A tyrosine on one of the target's strands offers a binder two things at once: a ring to pack against and a backbone to hydrogen bond with. It belongs to a thioesterase domain-containing protein from Veillonella montpellierensis.

Target sequence: MNLLEGLDIQYARLEDDAFESCMKLGSFHAQPFGYLNGGATLAFAEIVGGMMSTAYLEQHRPDEKLMAVGQTVTAQHVNPKQSTGYLYAYGELIKHGKRTHVWSIRMVDENDQLISYITAVNAIIPRKG

Starting design, a 63-residue minibinder: PRRPRYKFFSLTPAYLDYLEARERRRRARGDDDDDADEEVERALSRFMSAVKANRKANEEAEK

In silico complex, binder last:
């Protein structure tokens, strides 16, 4: 089982430049005392950001044969959450340059309380590497 | 999921297929890896179809 399979990420409302997603939380996502591990939240953001950049590139620049590679993920963890229920992600593509995508991602709980605010930067490079 | 208005899908299998095809292409040798290139394009096409299916289903749920 790899990380993408183990995180249990689901997707809804996929637009060219925005998304809603969720990660179903369990013991796999927990730090030792049962709270959601901030690292799992960062992994969620990097995976969904990379996937959404890949979709954007194929929709808008298919002939260029590009891929998106995670460059930077920055997080502000502003509230704790138990590793139960769901973490919801609301993403927006705030910059789509020739060589860089920047995603803004709000991670919220079931009550729309902000848990983490994330900026994910993807580098855009040729697929042949 | 807590928000039943939208339908949530796993896209992980299709995205993993794309990532795996991309890795096989990266490891391929020589100029005669047209099969590896074709595999990436087919996996990417299937991934995009899954994305579009998600979009269509959620557009219909909004109506």
């Amino acid at each position: 089982m790899n990380l993408l399979e183990g995180l249990d990420i689901q997707y809804a409302r996929l637009e060219d430049d925005a998304f809603e997603s969720c990660m179903k939380l369990g013991s796999f996502h927990a730090q030792p005392f049962g709270y959601l591990n901030g690292g799992a939240t960062l992994a969620f953001a990097e995976i969904v950001g990379g996937m959404m950049s890949t979709a954007y590139l194929e929709q808008h620049r298919p002939d260029e044969k590009l891929m998106a590679v995670g460059q930077t993920v920055t997080a502000q963890h502003v509230n704790p959450k138990q590793s139960t229920g769901y973490l919801y992600a609301y993403g927006e593509l705030i910059k789509h340059g020739k060589r860089t995508h920047v995603w803004s991602i709000r991670m919220v709980d079931e009550n729309d309380q902000l848990i983490s605010y994330i900026t994910a930067v993807n580098a855009i490079i040729p697929r042949k590497g | 999921p807590r928000r039943p208005r939208y339908k949530f899908f796993s896209l992980t299998p299709a995205y993993l297929d794309y990532l795996e095809a991309r890795e096989r292409r990266r490891r391929a040798r020589g100029d005669d890896d047209d099969d590896a290139d074709e595999e990436v394009e087919r996996a990417l096409s299937r991934f995009m179809s899954a994305v579009k299916a998600n979009r269509k289903a959620n557009e219909e749920a909004e109506k």

Every structure here is predicted, and every binding outcome is computed from those structures rather than measured.

That tyrosine is target Y11. The binder's N-terminal loop runs along its strand, while two binder helices cover the neighboring helical surface around target L4, M51, T54 and E58. Mutations are always in the binder, and each mutant is built on the running best, initially the starting design.

## Mutant 1

The sequence containing R to Q at position 2 and K to R at position 7 is predicted to bind with about unchanged tightness. Binder R2 lies against target Y88 and E110, with a backbone hydrogen bond to Y88; glutamine only grazes Y88. Either basic residue at position 7 just brushes target Y11 and A12. Neither loop side chain appears essential here, and the starting design stays.

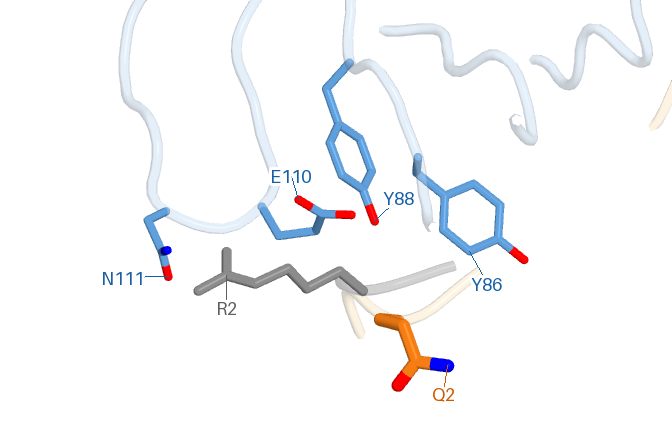
R to Q at position 2 near target Y88 and E110, with the old side chain gray, the new one orange and target residues blue. Throughout, dashed lines are the polar contacts of just the one model drawn; the description keeps to bonds found in a majority of the models.

## Mutant 2

Predicted binding strength for the variant with R to H at position 2, L to K at 16 and E to K at 41 is lower than for the running best. Histidine trades target Y88 and E110 for D112. In helix 1, K16 loses the leucine's packing on target N2, L4 and E5. In helix 2, the charge reversal removes salt bridges to target K65 and R127. Either helix mutation could explain the drop.

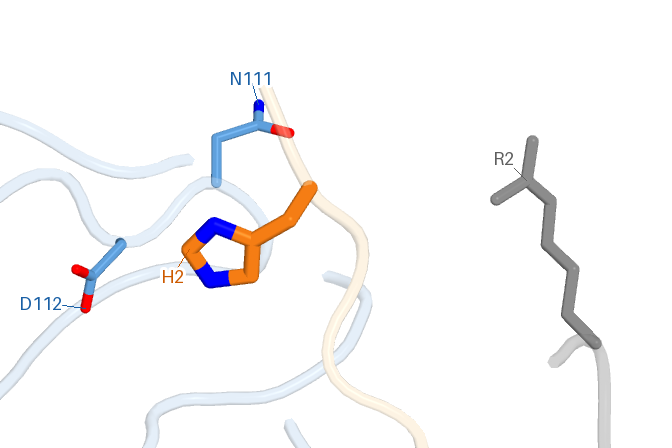
R to H at position 2 near target N111 and D112, with the old binder laid onto the new pose.

## Mutant 3

With K to V at position 7 and F to L at 9 in place, the target is predicted to be engaged about as well as by the running best. Position 7 remains peripheral. Leucine keeps the backbone hydrogen bond to target Y11, which needs no aromatic ring and probably explains the tolerance. Neither mutation is kept.

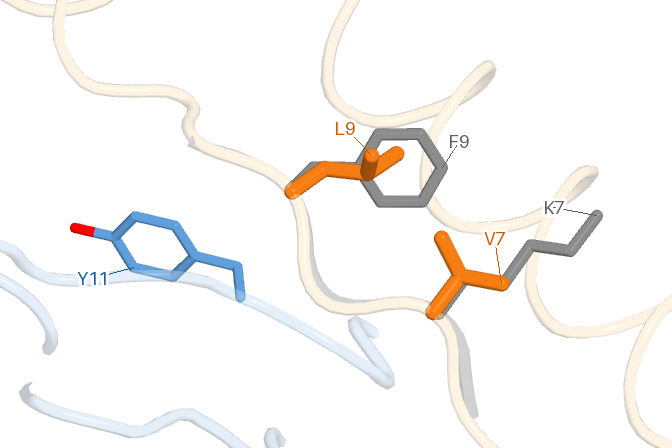
F to L at position 9 and K to V at 7, with target Y11.

## Mutant 4

Relative to the running best, K to W at position 7 with F to W at 8 is predicted to favor complex formation. Binder W7 packs on target A12, which lysine only skims. W8 occupies the phenylalanine's site among target Q10, Y11, A12, E20, S21, C22 and Y88, and its larger ring may cover these strands more fully. The two effects are not separated. This becomes the running best.

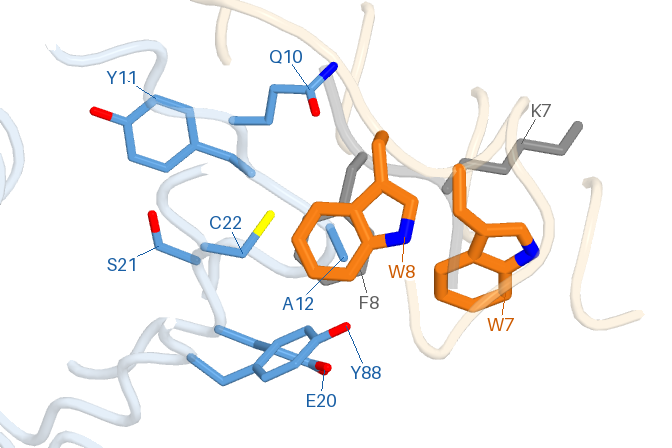
Tryptophans at positions 7 and 8, with target Q10, Y11, A12, E20, S21, C22 and Y88.

## Mutant 5

The sequence containing F to M at position 9 and K to R at 52 is expected to bind about as tightly as the running best, which stays. Methionine loses the ring's packing on target Y11, A12 and L14 but preserves the backbone bond to Y11, again suggesting that the main chain matters most. Position 52, in helix 2, goes from grazing target Q59 to making no lasting contact.

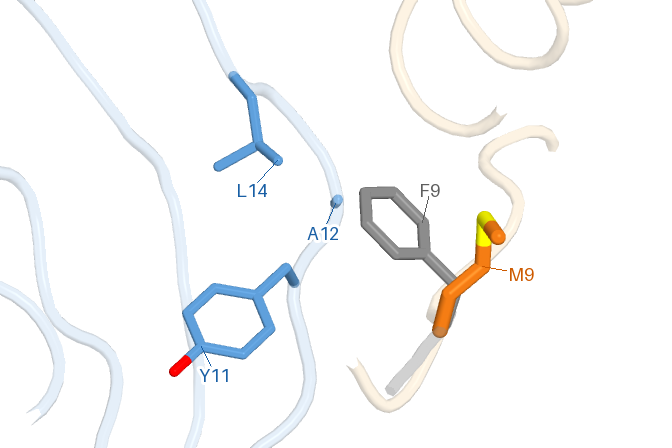
F to M at position 9, with target Y11, A12 and L14.

## Mutant 6

Computed binding strength for Y to M at position 18 with L to F at 44 falls below that of the running best. In helix 1, methionine still rests on target T54. In helix 2, phenylalanine keeps the leucine's contact with target E58 and also reaches T54, M67 and R127. The wider contact does not explain the decline, and either mutation could be responsible.

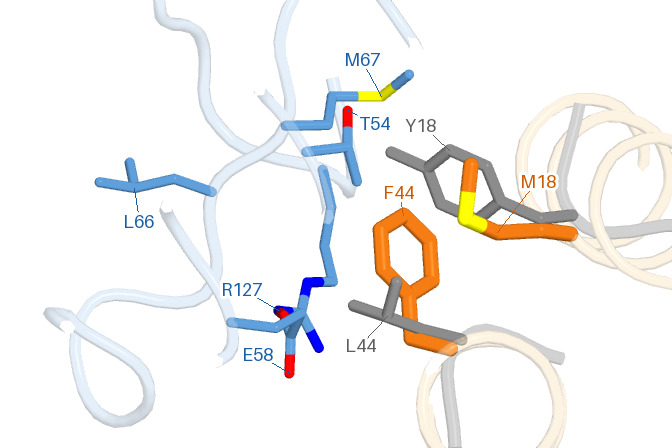
L to F at position 44 and Y to M at 18, with target T54, E58, M67 and R127.

## Mutant 7

With L to I at position 16 and L to N at 44, predicted engagement is far worse than for the running best. Isoleucine shifts from target N2 to L4 while keeping E5. Asparagine still touches target E58 and adds a hydrogen bond to it. A polar amide may be a poor substitute for leucine against this helix, although the branched isoleucine, less suited to helices, could also contribute.

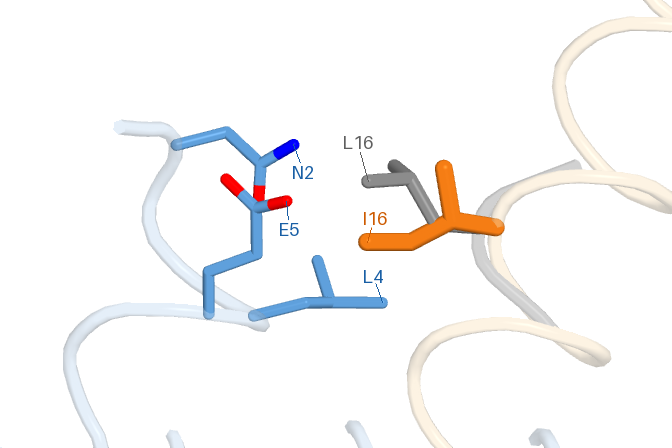
L to I at position 16, with target N2, L4 and E5.

## Mutant 8

Relative to the running best, R to S at position 22 with E to Q at 41 is modelled to disfavor complex formation. The short serine in helix 1 loses the arginine's packing on target M67. Glutamine reduces the salt bridge with target R127 to a hydrogen bond. As in mutant 2, losing the acid at 41 accompanies a decline, though never on its own.

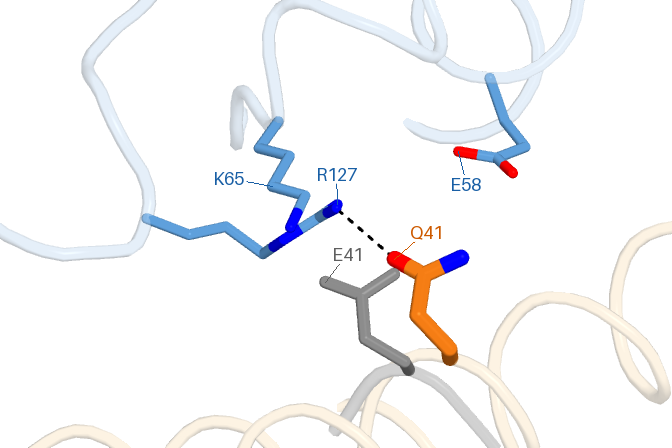
E to Q at position 41, with target E58, K65 and R127.

## Mutant 9

The sequence containing R to A at position 2 and Y to W at 18 is predicted to bind far more loosely. In the running best, binder R2 hydrogen bonds to target Y88, Y90 and D109 and pairs with D112; alanine loses all of this. W18 touches target M67 as well as T54, but binder Y15 loses its hydrogen bond to target M51, and other helix contacts lapse. The bulkier ring may unseat the helices.

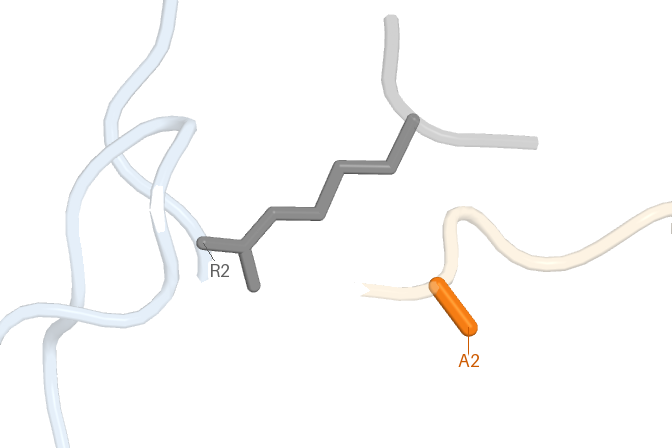
R to A at position 2, with the old binder laid onto the new pose and no target residue close enough to draw.

## Mutant 10

Binding strength for the variant with W to F at position 8 and K to R at 52 is computed to be lower than for the running best. Phenylalanine leaves the tryptophan's site and only brushes target Y11, while binder W7 moves onto target S21 and C22. Position 52 still grazes target Q59. Since R52 is tolerated in mutant 5, losing W8 is the likelier cause.

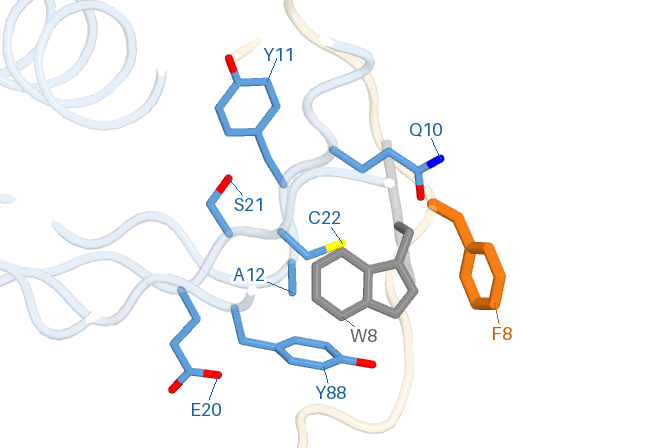
W to F at position 8, with target Q10, Y11, A12, E20, S21, C22 and Y88.

## Mutant 11

With W to V at position 7 and Y to W at 15, the target is expected to be engaged about as well as by the running best, which stays. Valine gives up the packing on target A12. In helix 1, W15 keeps target L4 and M51 and adds G50 and T54, but loses the tyrosine's hydrogen bond to the M51 backbone. Gains and losses may cancel.

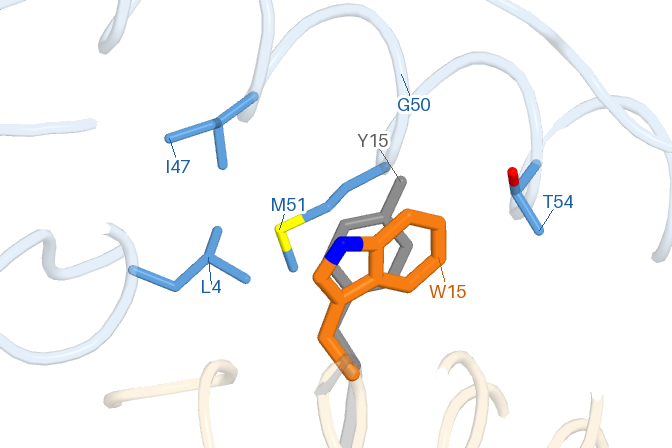
Y to W at position 15, with target L4, G50, M51 and T54.

## Mutant 12

Relative to the running best, P to D at position 1, R to E at 2 and K to E at 56 are together predicted to disfavor complex formation. Aspartate loses the proline's packing on target Y86, and glutamate at 2 loses the arginine's whole network. Position 56 has no stable contact either way. An acidic N-terminus plausibly suits the region around target E110 and D112 poorly.

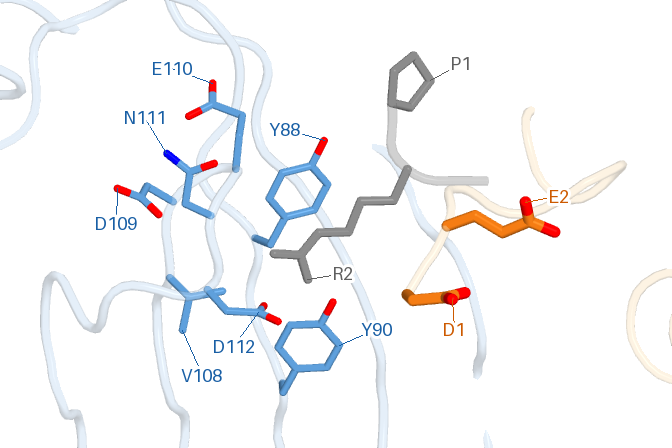
P to D at position 1 and R to E at 2, with target Y88, Y90, D109, E110 and D112.

## Mutant 13

The sequence containing L to K at position 11 and Y to W at 18 is predicted to bind far more loosely. The model cannot place this binder reliably, so its new contacts are unknown. In the running best, binder L11 in helix 1 sits against target Y11 and M51, a nonpolar spot where a charge should be costly. W18, replacing the tyrosine on target T54, also appears in the steep decline of mutant 9.

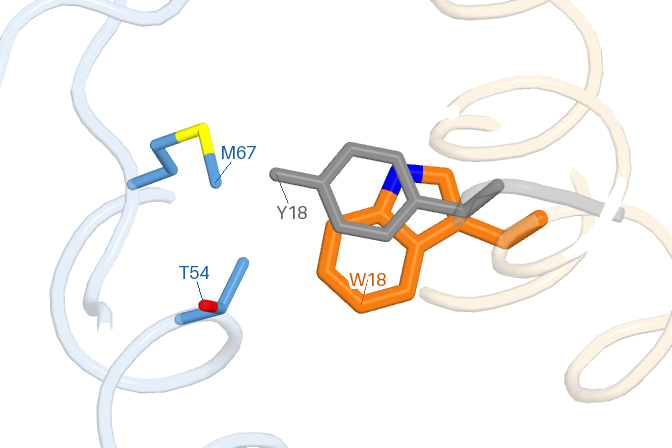
Y to W at position 18, with target T54 and M67.

## Mutant 14

Predicted binding strength for R to Q at position 2, L to Q at 44 and R to A at 55 is far below that of the running best, and no trustworthy pose emerges. The mutations remove the arginine near target D112, the leucine on target E58, and the helix 2 arginine that bonds to target D16 and the L14 backbone. Q2 is tolerated in mutant 1, albeit on another background, so suspicion falls mainly on helix 2.

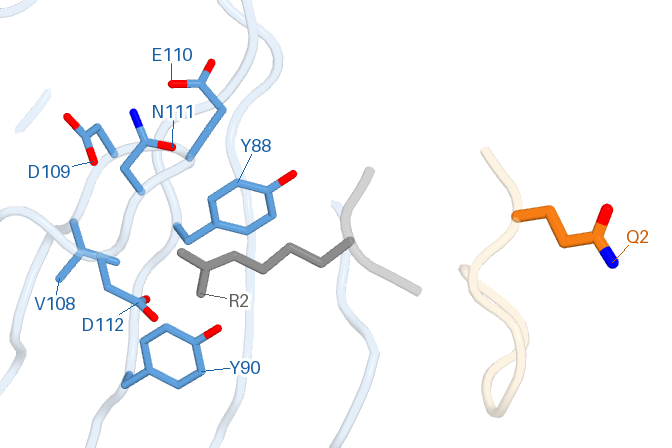
R to Q at position 2 near target Y88, Y90 and D112, with the variant laid onto the earlier design's pose.

## Mutant 15

With W to V at position 7, R to F at 25 and R to A at 26, predicted engagement is better than for the running best. Valine again loosens contact with target A12. At the end of helix 1, R25 only skirts target K128 and G129, whereas F25 packs on R127 and K128 and hydrogen bonds to K128 through its backbone. A26 brushes both, where arginine makes no lasting contact. Replacing positive charges with nonpolar groups probably suits this basic tail. All three mutations carry forward.

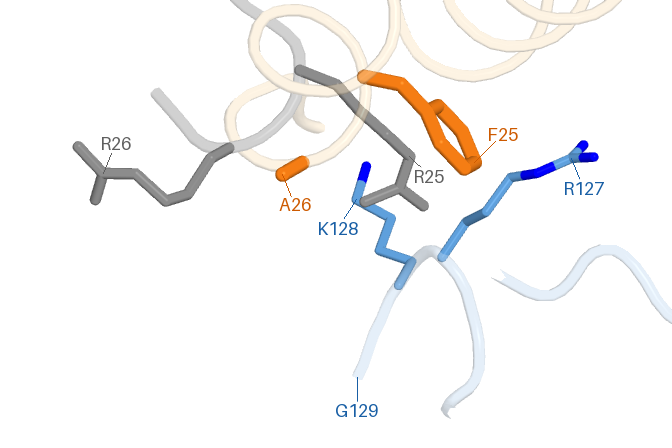
R to F at position 25 and R to A at 26, with target R127, K128 and G129.

## Mutant 16

Relative to the running best, Y to R at position 6 with F to M at 9 is predicted to favor complex formation. In the loop, Y6 hydrogen bonds to target R13 and E20. R6 keeps the packing on target A12 and R13 and forms a salt bridge with E20, despite the like charge of R13. M9 retains the backbone bond to target Y11 and makes little apparent difference in mutant 5, so the salt bridge is the likelier source of the gain. Both mutations are kept.

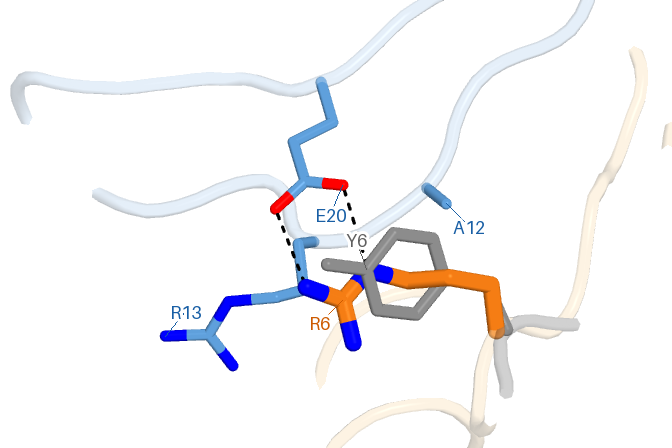
Y to R at position 6, with target A12, R13 and E20.

## What the predictions favor

Mutant 16 is the best design overall, with a confidently modelled interface and far better predicted binding than the start. It carries R6, V7, W8, M9, F25 and A26.

Final design: PRRPRRVWMSLTPAYLDYLEARERFARARGDDDDDADEEVERALSRFMSAVKANRKANEEAEK

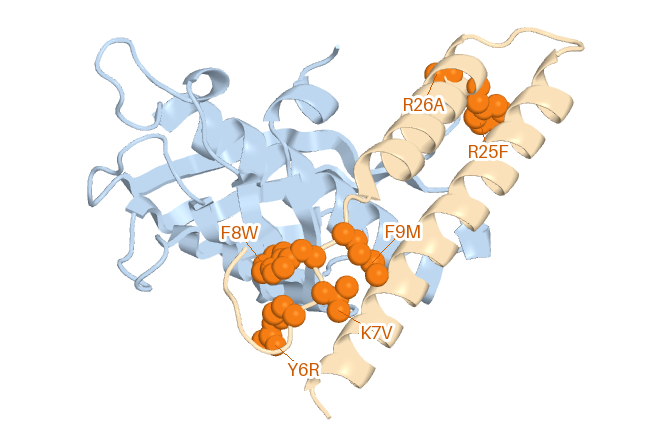
The final complex, with the target pale blue, the binder pale orange and side chains that differ from the start as orange spheres.

Most positions change only in combination, so individual preferences are inferred. Along the target's strands, the predictions favor tryptophan at binder position 8, arginine at 6 facing target E20, and a backbone bond from position 9 to target Y11. Positions 7 and 9 tolerate several side chains. Target D112 suits a basic partner, supplied in the final design by binder R3.

On the helical surface, they favor leucines at binder positions 11, 16 and 44 and aromatics at 15 and 18, with the untested F47 and M48 covering target M51, A55 and E58. At the edges, they favor binder E41 opposite target R127, R55 opposite target D16, and nonpolar residues at 25 and 26 beside the basic tail.

The designs that fare poorly argue against polar or charged replacements for those leucines, tryptophan at 18, phenylalanine at 44, loss of the acid at 41 and an acidic N-terminus.